User: The target is the divalent-cation tolerance protein CutA from Xanthomonadaceae.

Target sequence: MRSIPRKRRITLRSYVSASSLHVLFSTCPDADSADRIAHALLNERLAACVTQVPGVQSLYRWNGTIERSQEVQLLIKTWEDRLPDAIARLQALHPYELPEAVAVQASAGLPAYLDWVRAETRKES

Starting antibody Fv, numbered sequentially along each chain: VH: QVQLQESGPGLVKPSETLSLTCTVSGGSVRGYIWSWIRQPPGKGLEWIGYIQSSGKTKYNPSLKSRVTISVDTAKNQFSLNLNSVTAADTAVYYCARIDEIIFRPLKRALWFAVWGQGTPVTVSS VL: DIVMTQSPLSLPVTPGEPASMSCRSSQSVVYSKGKIFLDWYLQKPGQSPQLLIYLGSKRFSGVSDRFSGSGSGTNFTLKISRVEAEDVGVYYCMQSIQLPLTFGPGTKVDIK

In silico complex, binder last:
Amino acid sequence: MRSIPRKRRITLRSYVSASSLHVLFSTCPDADSADRIAHALLNERLAACVTQVPGVQSLYRWNGTIERSQEVQLLIKTWEDRLPDAIARLQALHPYELPEAVAVQASAGLPAYLDWVRAETRKES
Amino acid sequence: QVQLQESGPGLVKPSETLSLTCTVSGGSVRGYIWSWIRQPPGKGLEWIGYIQSSGKTKYNPSLKSRVTISVDTAKNQFSLNLNSVTAADTAVYYCARIDEIIFRPLKRALWFAVWGQGTPVTVSS
Amino acid sequence: DIVMTQSPLSLPVTPGEPASMSCRSSQSVVYSKGKIFLDWYLQKPGQSPQLLIYLGSKRFSGVSDRFSGSGSGTNFTLKISRVEAEDVGVYYCMQSIQLPLTFGPGTKVDIK
Repeated sequence: MRSIPRKRRITLRSYVSASSLHVLFSTCPDADSADRIAHALLNERLAACVTQVPGVQSLYRWNGTIERSQEVQLLIKTWEDRLPDAIARLQALHPYELPEAVAVQASAGLPAYLDWVRAETRKES
Repeated sequence: QVQLQESGPGLVKPSETLSLTCTVSGGSVRGYIWSWIRQPPGKGLEWIGYIQSSGKTKYNPSLKSRVTISVDTAKNQFSLNLNSVTAADTAVYYCARIDEIIFRPLKRALWFAVWGQGTPVTVSS
Repeated sequence: DIVMTQSPLSLPVTPGEPASMSCRSSQSVVYSKGKIFLDWYLQKPGQSPQLLIYLGSKRFSGVSDRFSGSGSGTNFTLKISRVEAEDVGVYYCMQSIQLPLTFGPGTKVDIK
């Protein structure tokens, strides 16, 4: 039942900047490690969402040759103020000696989604 | 802290199947590598095999035809079945968690970071 | 399979003095850029093995700095700078550069 008049404007609440949302990229050697990392980051509120893309191949130069690895790509949606801790935790949990941990800044986003990502990544004491 | 406890019968008849269970407490079985190791009386250590939480297994070739390792995520346990036992299978059986680090391109270093207390099994012929 | 050997098999020690033991592998357990795939375990009497050293020389959490691992190629050494009574037990080396994972036969350390 709608109790609000049809003419009532919805007051825009304080709008967080899209540039504060970051997507942190990392690749894992298998689904087990990807899932373990994803759960830890979510449980510790270091990420709001971790997308896992299976079936990824990475090609890279190593000792003068091009190597190929089958991996799982993580897309870690988090907030700017959590990013340093998220990177540190990712490194601590990651099975690679030198894991990919590269973040990109969002240029725009759905306001409700941005708000949700911020809300889900607040540090708890 | 993660703790491991072996359970199962201490006496098994020749030609029968040895079945052991390792219960994991203080942590989840998910996202880790789990192993069985055995030690015959007065002798050294022999690696039996490991399982990832995904169900992927690797076995010592000396036992591969007779061994099955499985994981039950709902019970937070992993198990060992060793078929067609003989007196040579008499040993203390340990479960362990394997920790890893992966060096590029894809070289896995493994070590047994956490051990159960061990359970003695006698095969009486 | 990589065969691991250890010497001596029995090592009588005196508390307060240093001790040293060796591990040898049938082929190199060293990977690119000097990464050593060799670990050391101590099994005290009546106990499960416990990890002491991994990756050739890294001490596991809670392990005394009296323990140090070194070596290269196929030859590895575990040293105890000052032996204590609690160091009694069997010391095993293990390689992880290839499957199957294989242990040495152990060096039994005992008080003289």

Model: None of these binders has been made or tested, so all structures and binding effects are predictions.

User: Claim: the heavy G31T, R104P, L106M mutant and the starting design bind about equally. True or false?

Model: False; predicted binding is far worse. Originally, heavy Arg104 lies against target Tyr60, Trp62 and Tyr96 and pairs with Glu71. Proline may remove that packing and distort CDR-H3, but the mutant has no reliable pose to check.

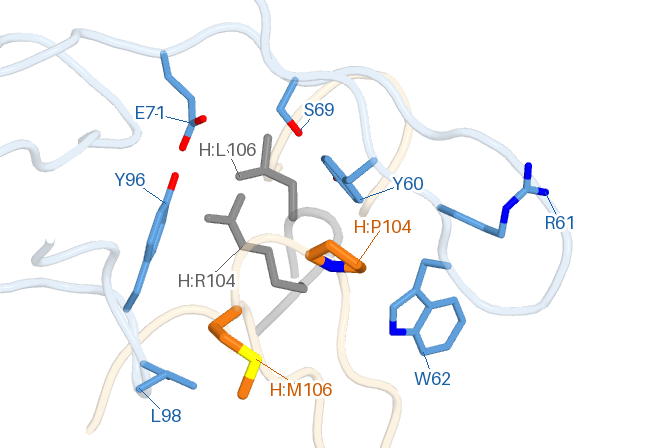
Heavy R104P and L106M near target Tyr60, Trp62 and Glu71, with old side chains gray, new ones orange and target residues blue. Each close-up shows one of several predicted models, with close polar atoms joined by dashes; the description keeps to bonds found in a majority of the models.

User: Does the heavy G31H, I101L, L106K mutant lose affinity?

Model: No, it gains predicted affinity, and all three substitutions carry forward. In CDR-H1, heavy His31 keeps glycine's backbone hydrogen bond to target Arg36, adds a hydrogen bond to Asp35, and nestles against Asp35, Arg36 and His39. Covering this helix plausibly outweighs two lost links, heavy Ser54 to target Asp32 and heavy Arg108 to target Asp30. The other substitutions add no contacts, though none is isolated.

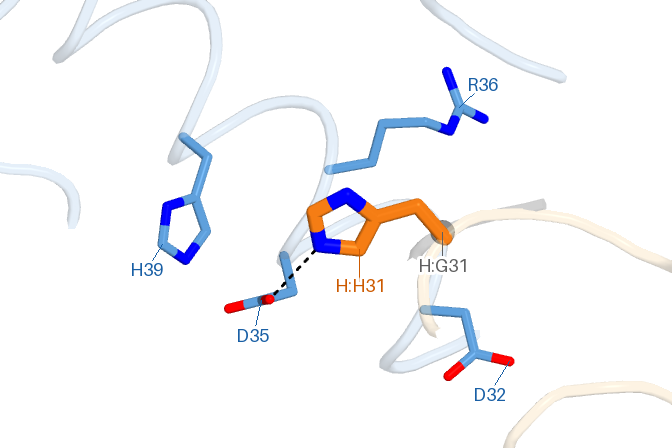
Heavy G31H beside target Asp35, Arg36 and His39.

User: Which direction does binding move with heavy L101V and F103Y plus light K33F?

Model: Downward, in the prediction. Both heavy positions still touch target Glu97, and light Phe33 rests against target Trp62 and Asn63, where lysine only grazes Trp62. These contacts don't explain the decline.

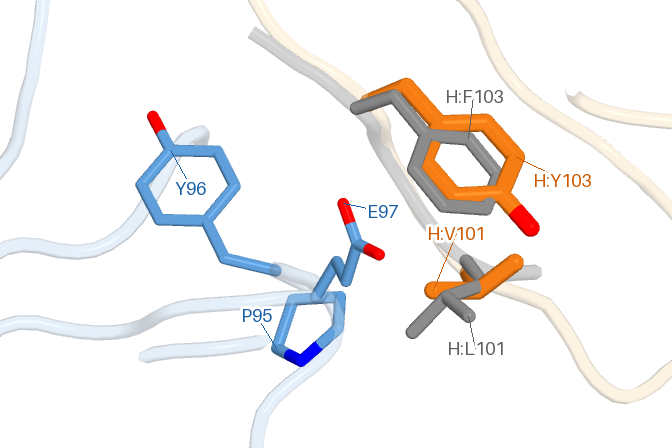
Heavy L101V and F103Y near target Glu97.

User: Is binding enhanced by heavy H31N and P105K?

Model: No, predicted binding is greatly diminished, and no dependable complex emerges. The mutant gives up both the heavy His31 ring on the target helix and the heavy Pro105 ring against target Trp62 and Glu67. Either loss could matter.

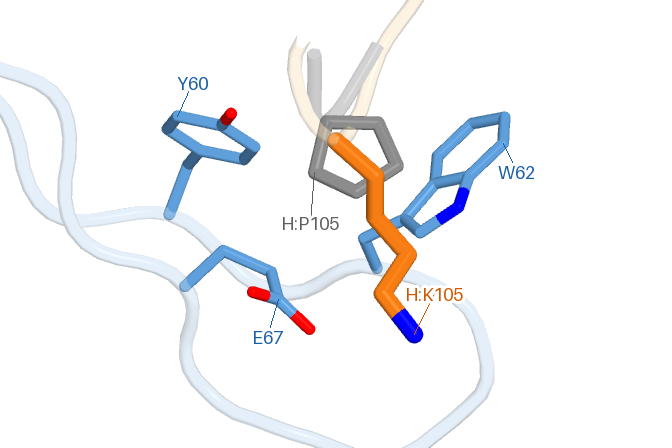
Heavy P105K near target Tyr60, Trp62 and Glu67.

User: After heavy S54P and E100R, how well does the antibody bind?

Model: Better than before, by prediction, making this the best design so far. Heavy Glu100 sits near the like-charged target Asp30, whereas arginine forms salt bridges with both Asp30 and Asp32, so turning repulsion into attraction probably helps. Heavy Gln52 also gains hydrogen bonds to both aspartates, while heavy Ser53 loses its bond to target Asp32. Heavy Pro54 carries forward too, without a stable contact.

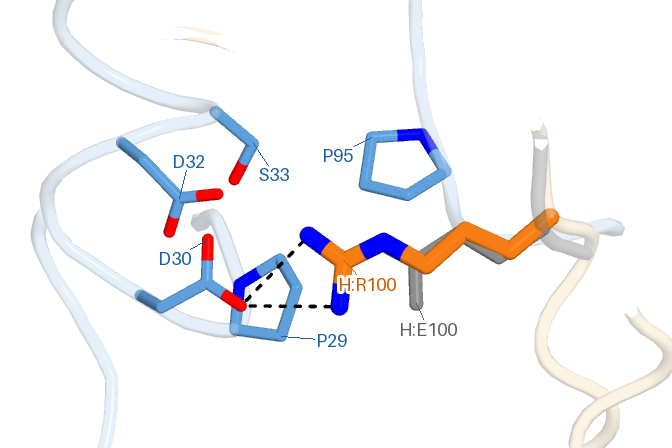
Heavy E100R beside target Asp30, Asp32 and Pro95.

User: Claim: the heavy R30Q, L101Y, F103W mutant and the best design so far bind about equally. True or false?

Model: False; it is predicted to bind far worse and cannot be placed with confidence. Glutamine lacks the charge that pairs heavy Arg30 with target Asp35, and larger rings at heavy 101 and 103 may crowd target Glu97.

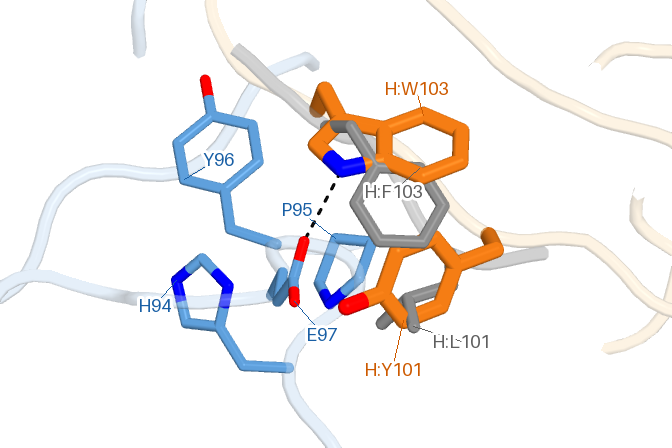
Heavy L101Y and F103W near target Tyr96 and Glu97.

User: Does the heavy I102L, R104V, P105Y mutant lose affinity?

Model: Yes, predicted affinity falls sharply, leaving no trustworthy pose. Heavy Ile102 normally fits against target Pro29, Pro95 and Tyr96, with backbone-to-backbone hydrogen bonds to Pro95 and Glu97. Leucine's different branching could disturb that fit, or the short valine and bulky tyrosine could sit poorly around target Trp62.

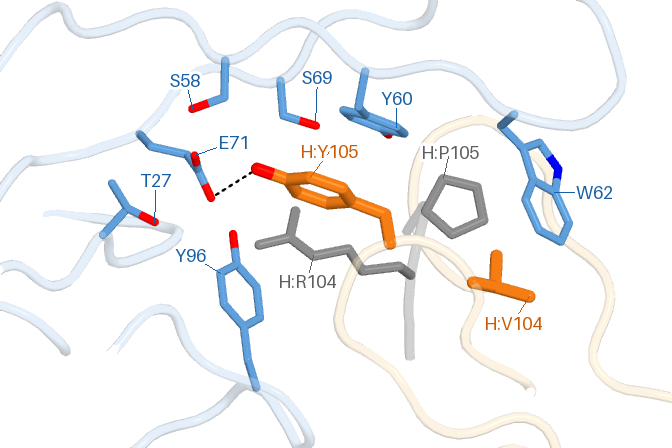
Heavy P105Y and R104V near target Tyr60, Trp62 and Tyr96.

User: Which way does binding move with heavy H31G and L101I plus light S32D?

Model: Downward, as modelled. Heavy Gly31 keeps only the backbone bond to target Arg36, which supports a role for histidine's ring. Salt bridges also vanish from heavy Arg100 to target Asp32 and from light Lys35 to target Glu97. Heavy Ile101 still touches that glutamate, and light Asp32 makes no lasting contact.

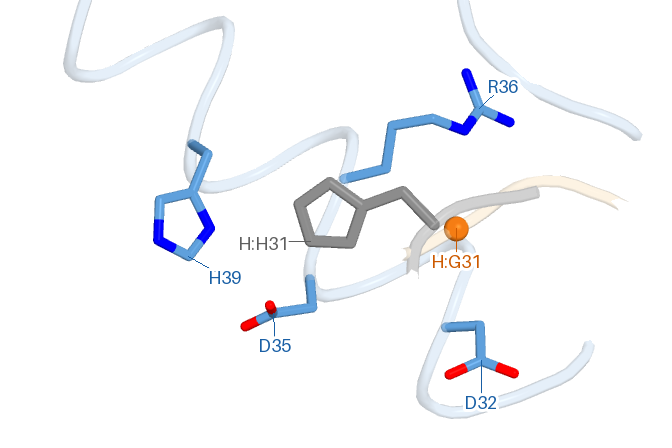
Heavy H31G beside target Asp35, Arg36 and His39.

User: Is binding enhanced by heavy R30P, Y32D and R104K?

Model: No, computed binding is diminished. Heavy Asp32 trades tyrosine's packing against target Arg36 for a salt bridge, but heavy Pro30 loses the bridge to target Asp35, and heavy Arg100 the one to target Asp32. Heavy Lys104 retains only target Trp62. Together, the losses seem to outweigh the new pairing.

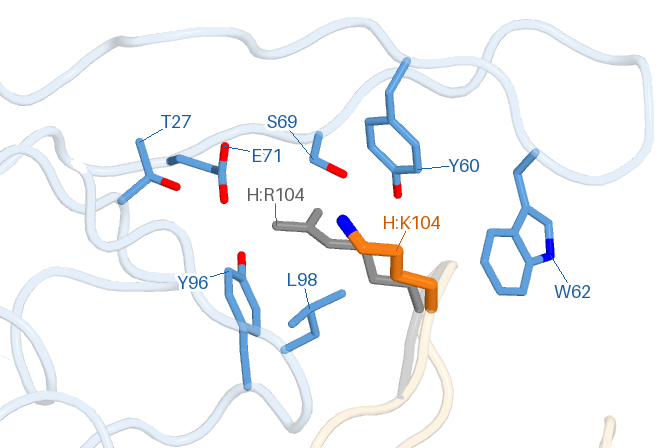
Heavy R104K near target Tyr60, Trp62 and Glu71.

User: After heavy Y32D, F103M and P105E, how well does it bind?

Model: Much less well, the prediction says. Heavy Asp32 again pairs with target Arg36, and heavy Glu105 hydrogen-bonds to target Trp62. However, heavy Met103 only brushes target Glu97, and heavy Arg100 loses its bridge to target Asp32. New polar contacts may not compensate for losing the packing of two aromatic rings.

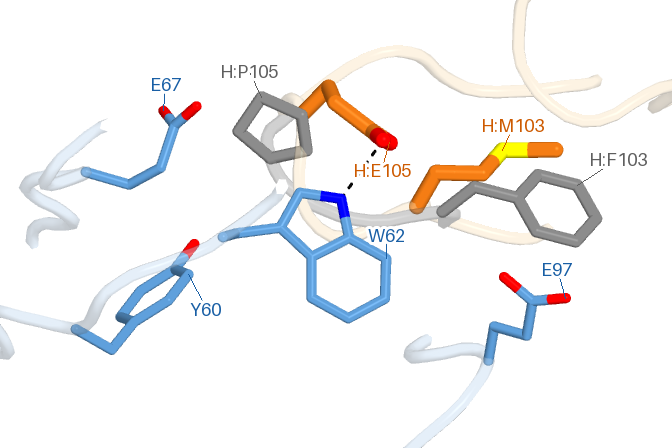
Heavy P105E and F103M near target Trp62, Glu67 and Glu97.

User: Claim: the mutant with heavy R104K and light S96N binds about as well as the best design so far. True or false?

Model: True, predicted binding is about equal, and neither substitution is kept. Heavy Lys104 holds target Trp62 but lets go of Tyr60, Tyr96 and Glu71, while light 96 has no steady contact either way. Heavy Pro105 gains a backbone bond to target Tyr60, and heavy Gln52 and Arg100 lose their bonds to target Asp32. The bridge to target Glu71 therefore appears dispensable.

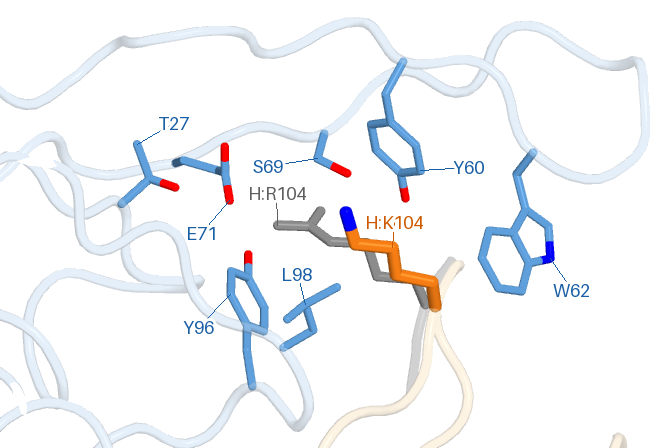
Heavy R104K beside target Trp62, Glu71 and Tyr96.

User: Does the heavy H31G, Y32E, R100F mutant lose affinity?

Model: Yes, a large loss is expected. Heavy Gly31 scarcely reaches target Arg36, and heavy Glu32 loses tyrosine's contact with it. Heavy Phe100 still rests on target Pro95 but cannot form salt bridges with Asp30 and Asp32. The hold on both the helix and the acidic patch probably weakens.

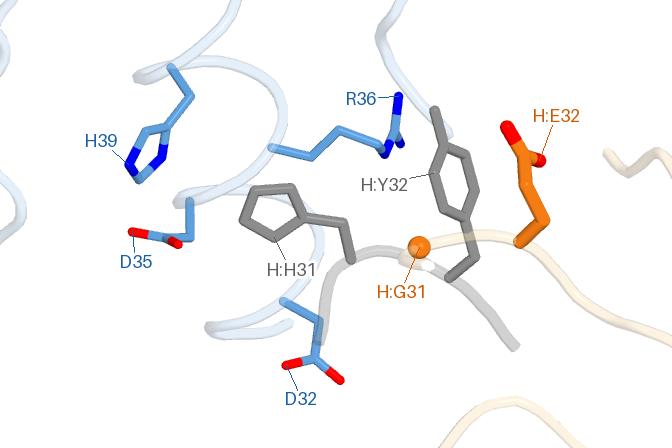
Heavy H31G and Y32E near target Asp35, Arg36 and His39.

User: Which direction does binding move with heavy R30K and R104D?

Model: Steeply downward in the prediction, with no credible bound arrangement. Heavy Lys30 preserves the positive charge, so heavy Asp104 is the likelier cause: it is short for reaching the target's aromatic rings and could repel target Glu71.

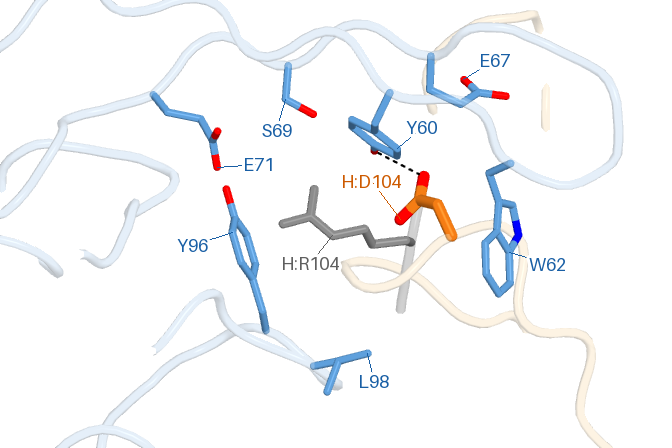
Heavy R104D near target Tyr60, Trp62 and Glu71.

User: Is binding enhanced by heavy R100K, L101I and R104Y?

Model: No, modelled binding is diminished. Heavy Lys100 keeps both salt bridges and adds a hydrogen bond to target Ser33, while heavy Ile101 still meets target Glu97. Heavy Tyr104 keeps target Tyr60 and Trp62, exchanging Tyr96 and Glu71 for packing and a hydrogen bond at Leu98. The contacts offer no clear reason for the drop.

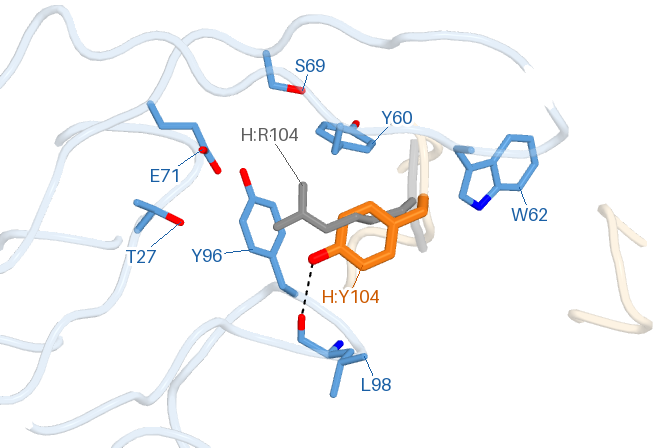
Heavy R104Y beside target Tyr60, Trp62 and Leu98.

User: After heavy R30Y, R104K and P105G, how well does it bind?

Model: It is predicted to bind better, and all three carry forward. Heavy Tyr30 replaces a salt bridge to target Asp35 with packing against Asp32 and Asp35. Heavy Lys104 lies along target Tyr60 and Trp62. Heavy Gly105 largely releases target Trp62 and Glu67, but heavy Lys106 now hydrogen-bonds to the backbone of target Arg68 and touches Ser69, perhaps because glycine lets the loop settle differently. Earlier mutants with R104K show no gain, which suggests that its companions matter.

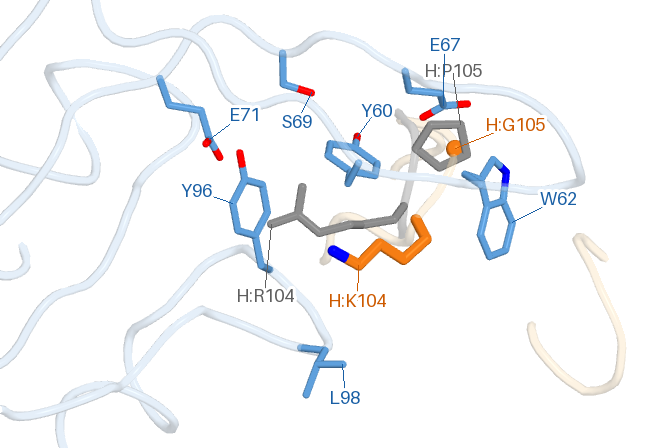
Heavy R104K and P105G near target Tyr60, Trp62 and Glu67.

User: Claim: the heavy H31R, I102Y, G105A mutant and the best design so far bind about equally. True or false?

Model: False; computed binding is far worse, and the pose is uncertain. Tyrosine may be too bulky for the place heavy Ile102 fills among target Pro29, Pro95 and Tyr96. Replacing heavy His31 on the helix or stiffening heavy Gly105 could also contribute.

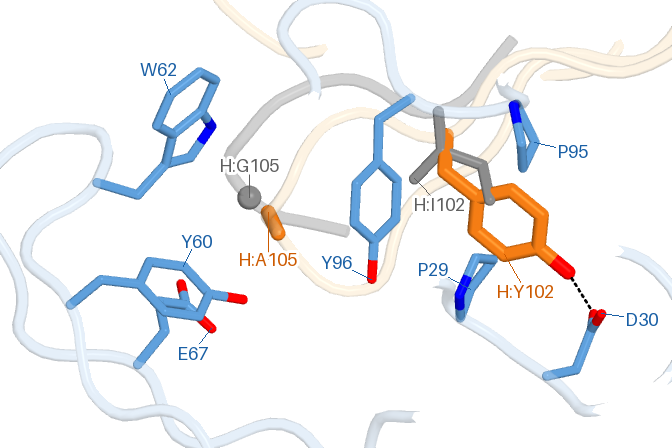
Heavy I102Y and G105A near target Pro29, Trp62, Pro95 and Tyr96.

User: Which design is best overall?

Model: The one with heavy R30Y, G31H, S54P, E100R, I101L, R104K, P105G and L106K and an unchanged light chain. It is predicted to bind far better than the start, with a confidently modelled interface.

Final sequence: VH: QVQLQESGPGLVKPSETLSLTCTVSGGSVYHYIWSWIRQPPGKGLEWIGYIQSPGKTKYNPSLKSRVTISVDTAKNQFSLNLNSVTAADTAVYYCARIDRLIFKGKKRALWFAVWGQGTPVTVSS VL: DIVMTQSPLSLPVTPGEPASMSCRSSQSVVYSKGKIFLDWYLQKPGQSPQLLIYLGSKRFSGVSDRFSGSGSGTNFTLKISRVEAEDVGVYYCMQSIQLPLTFGPGTKVDIK

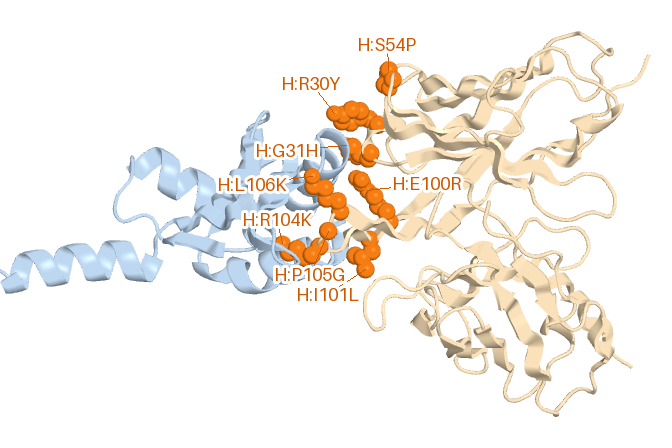
The final complex, with the target pale blue, the binder pale orange and side chains that differ from the start as orange spheres.

User: What does this target want from a binder?

Model: The predictions favor rings at heavy 30 to 32, with tyrosine, histidine and tyrosine covering the target helix from Asp32 to His39. They favor a positive charge at heavy 100 facing target Asp30 and Asp32, supported by hydrogen bonds from heavy Gln52.

Further along CDR-H3, they favor heavy Ile102 against the target loop at Pro95 to Glu97, flanked by heavy Leu101 and Phe103. Heavy 104 suits a long, positive side chain beside target Tyr60 and Trp62, followed by glycine or proline, with heavy Lys106 reaching the backbone of target Arg68.

They disfavor stripping the side chain from heavy 31, acidic residues at heavy 32 or 100, larger rings at heavy 101 to 103, and short side chains at heavy 104. Because every mutant combines substitutions, each preference remains an inference.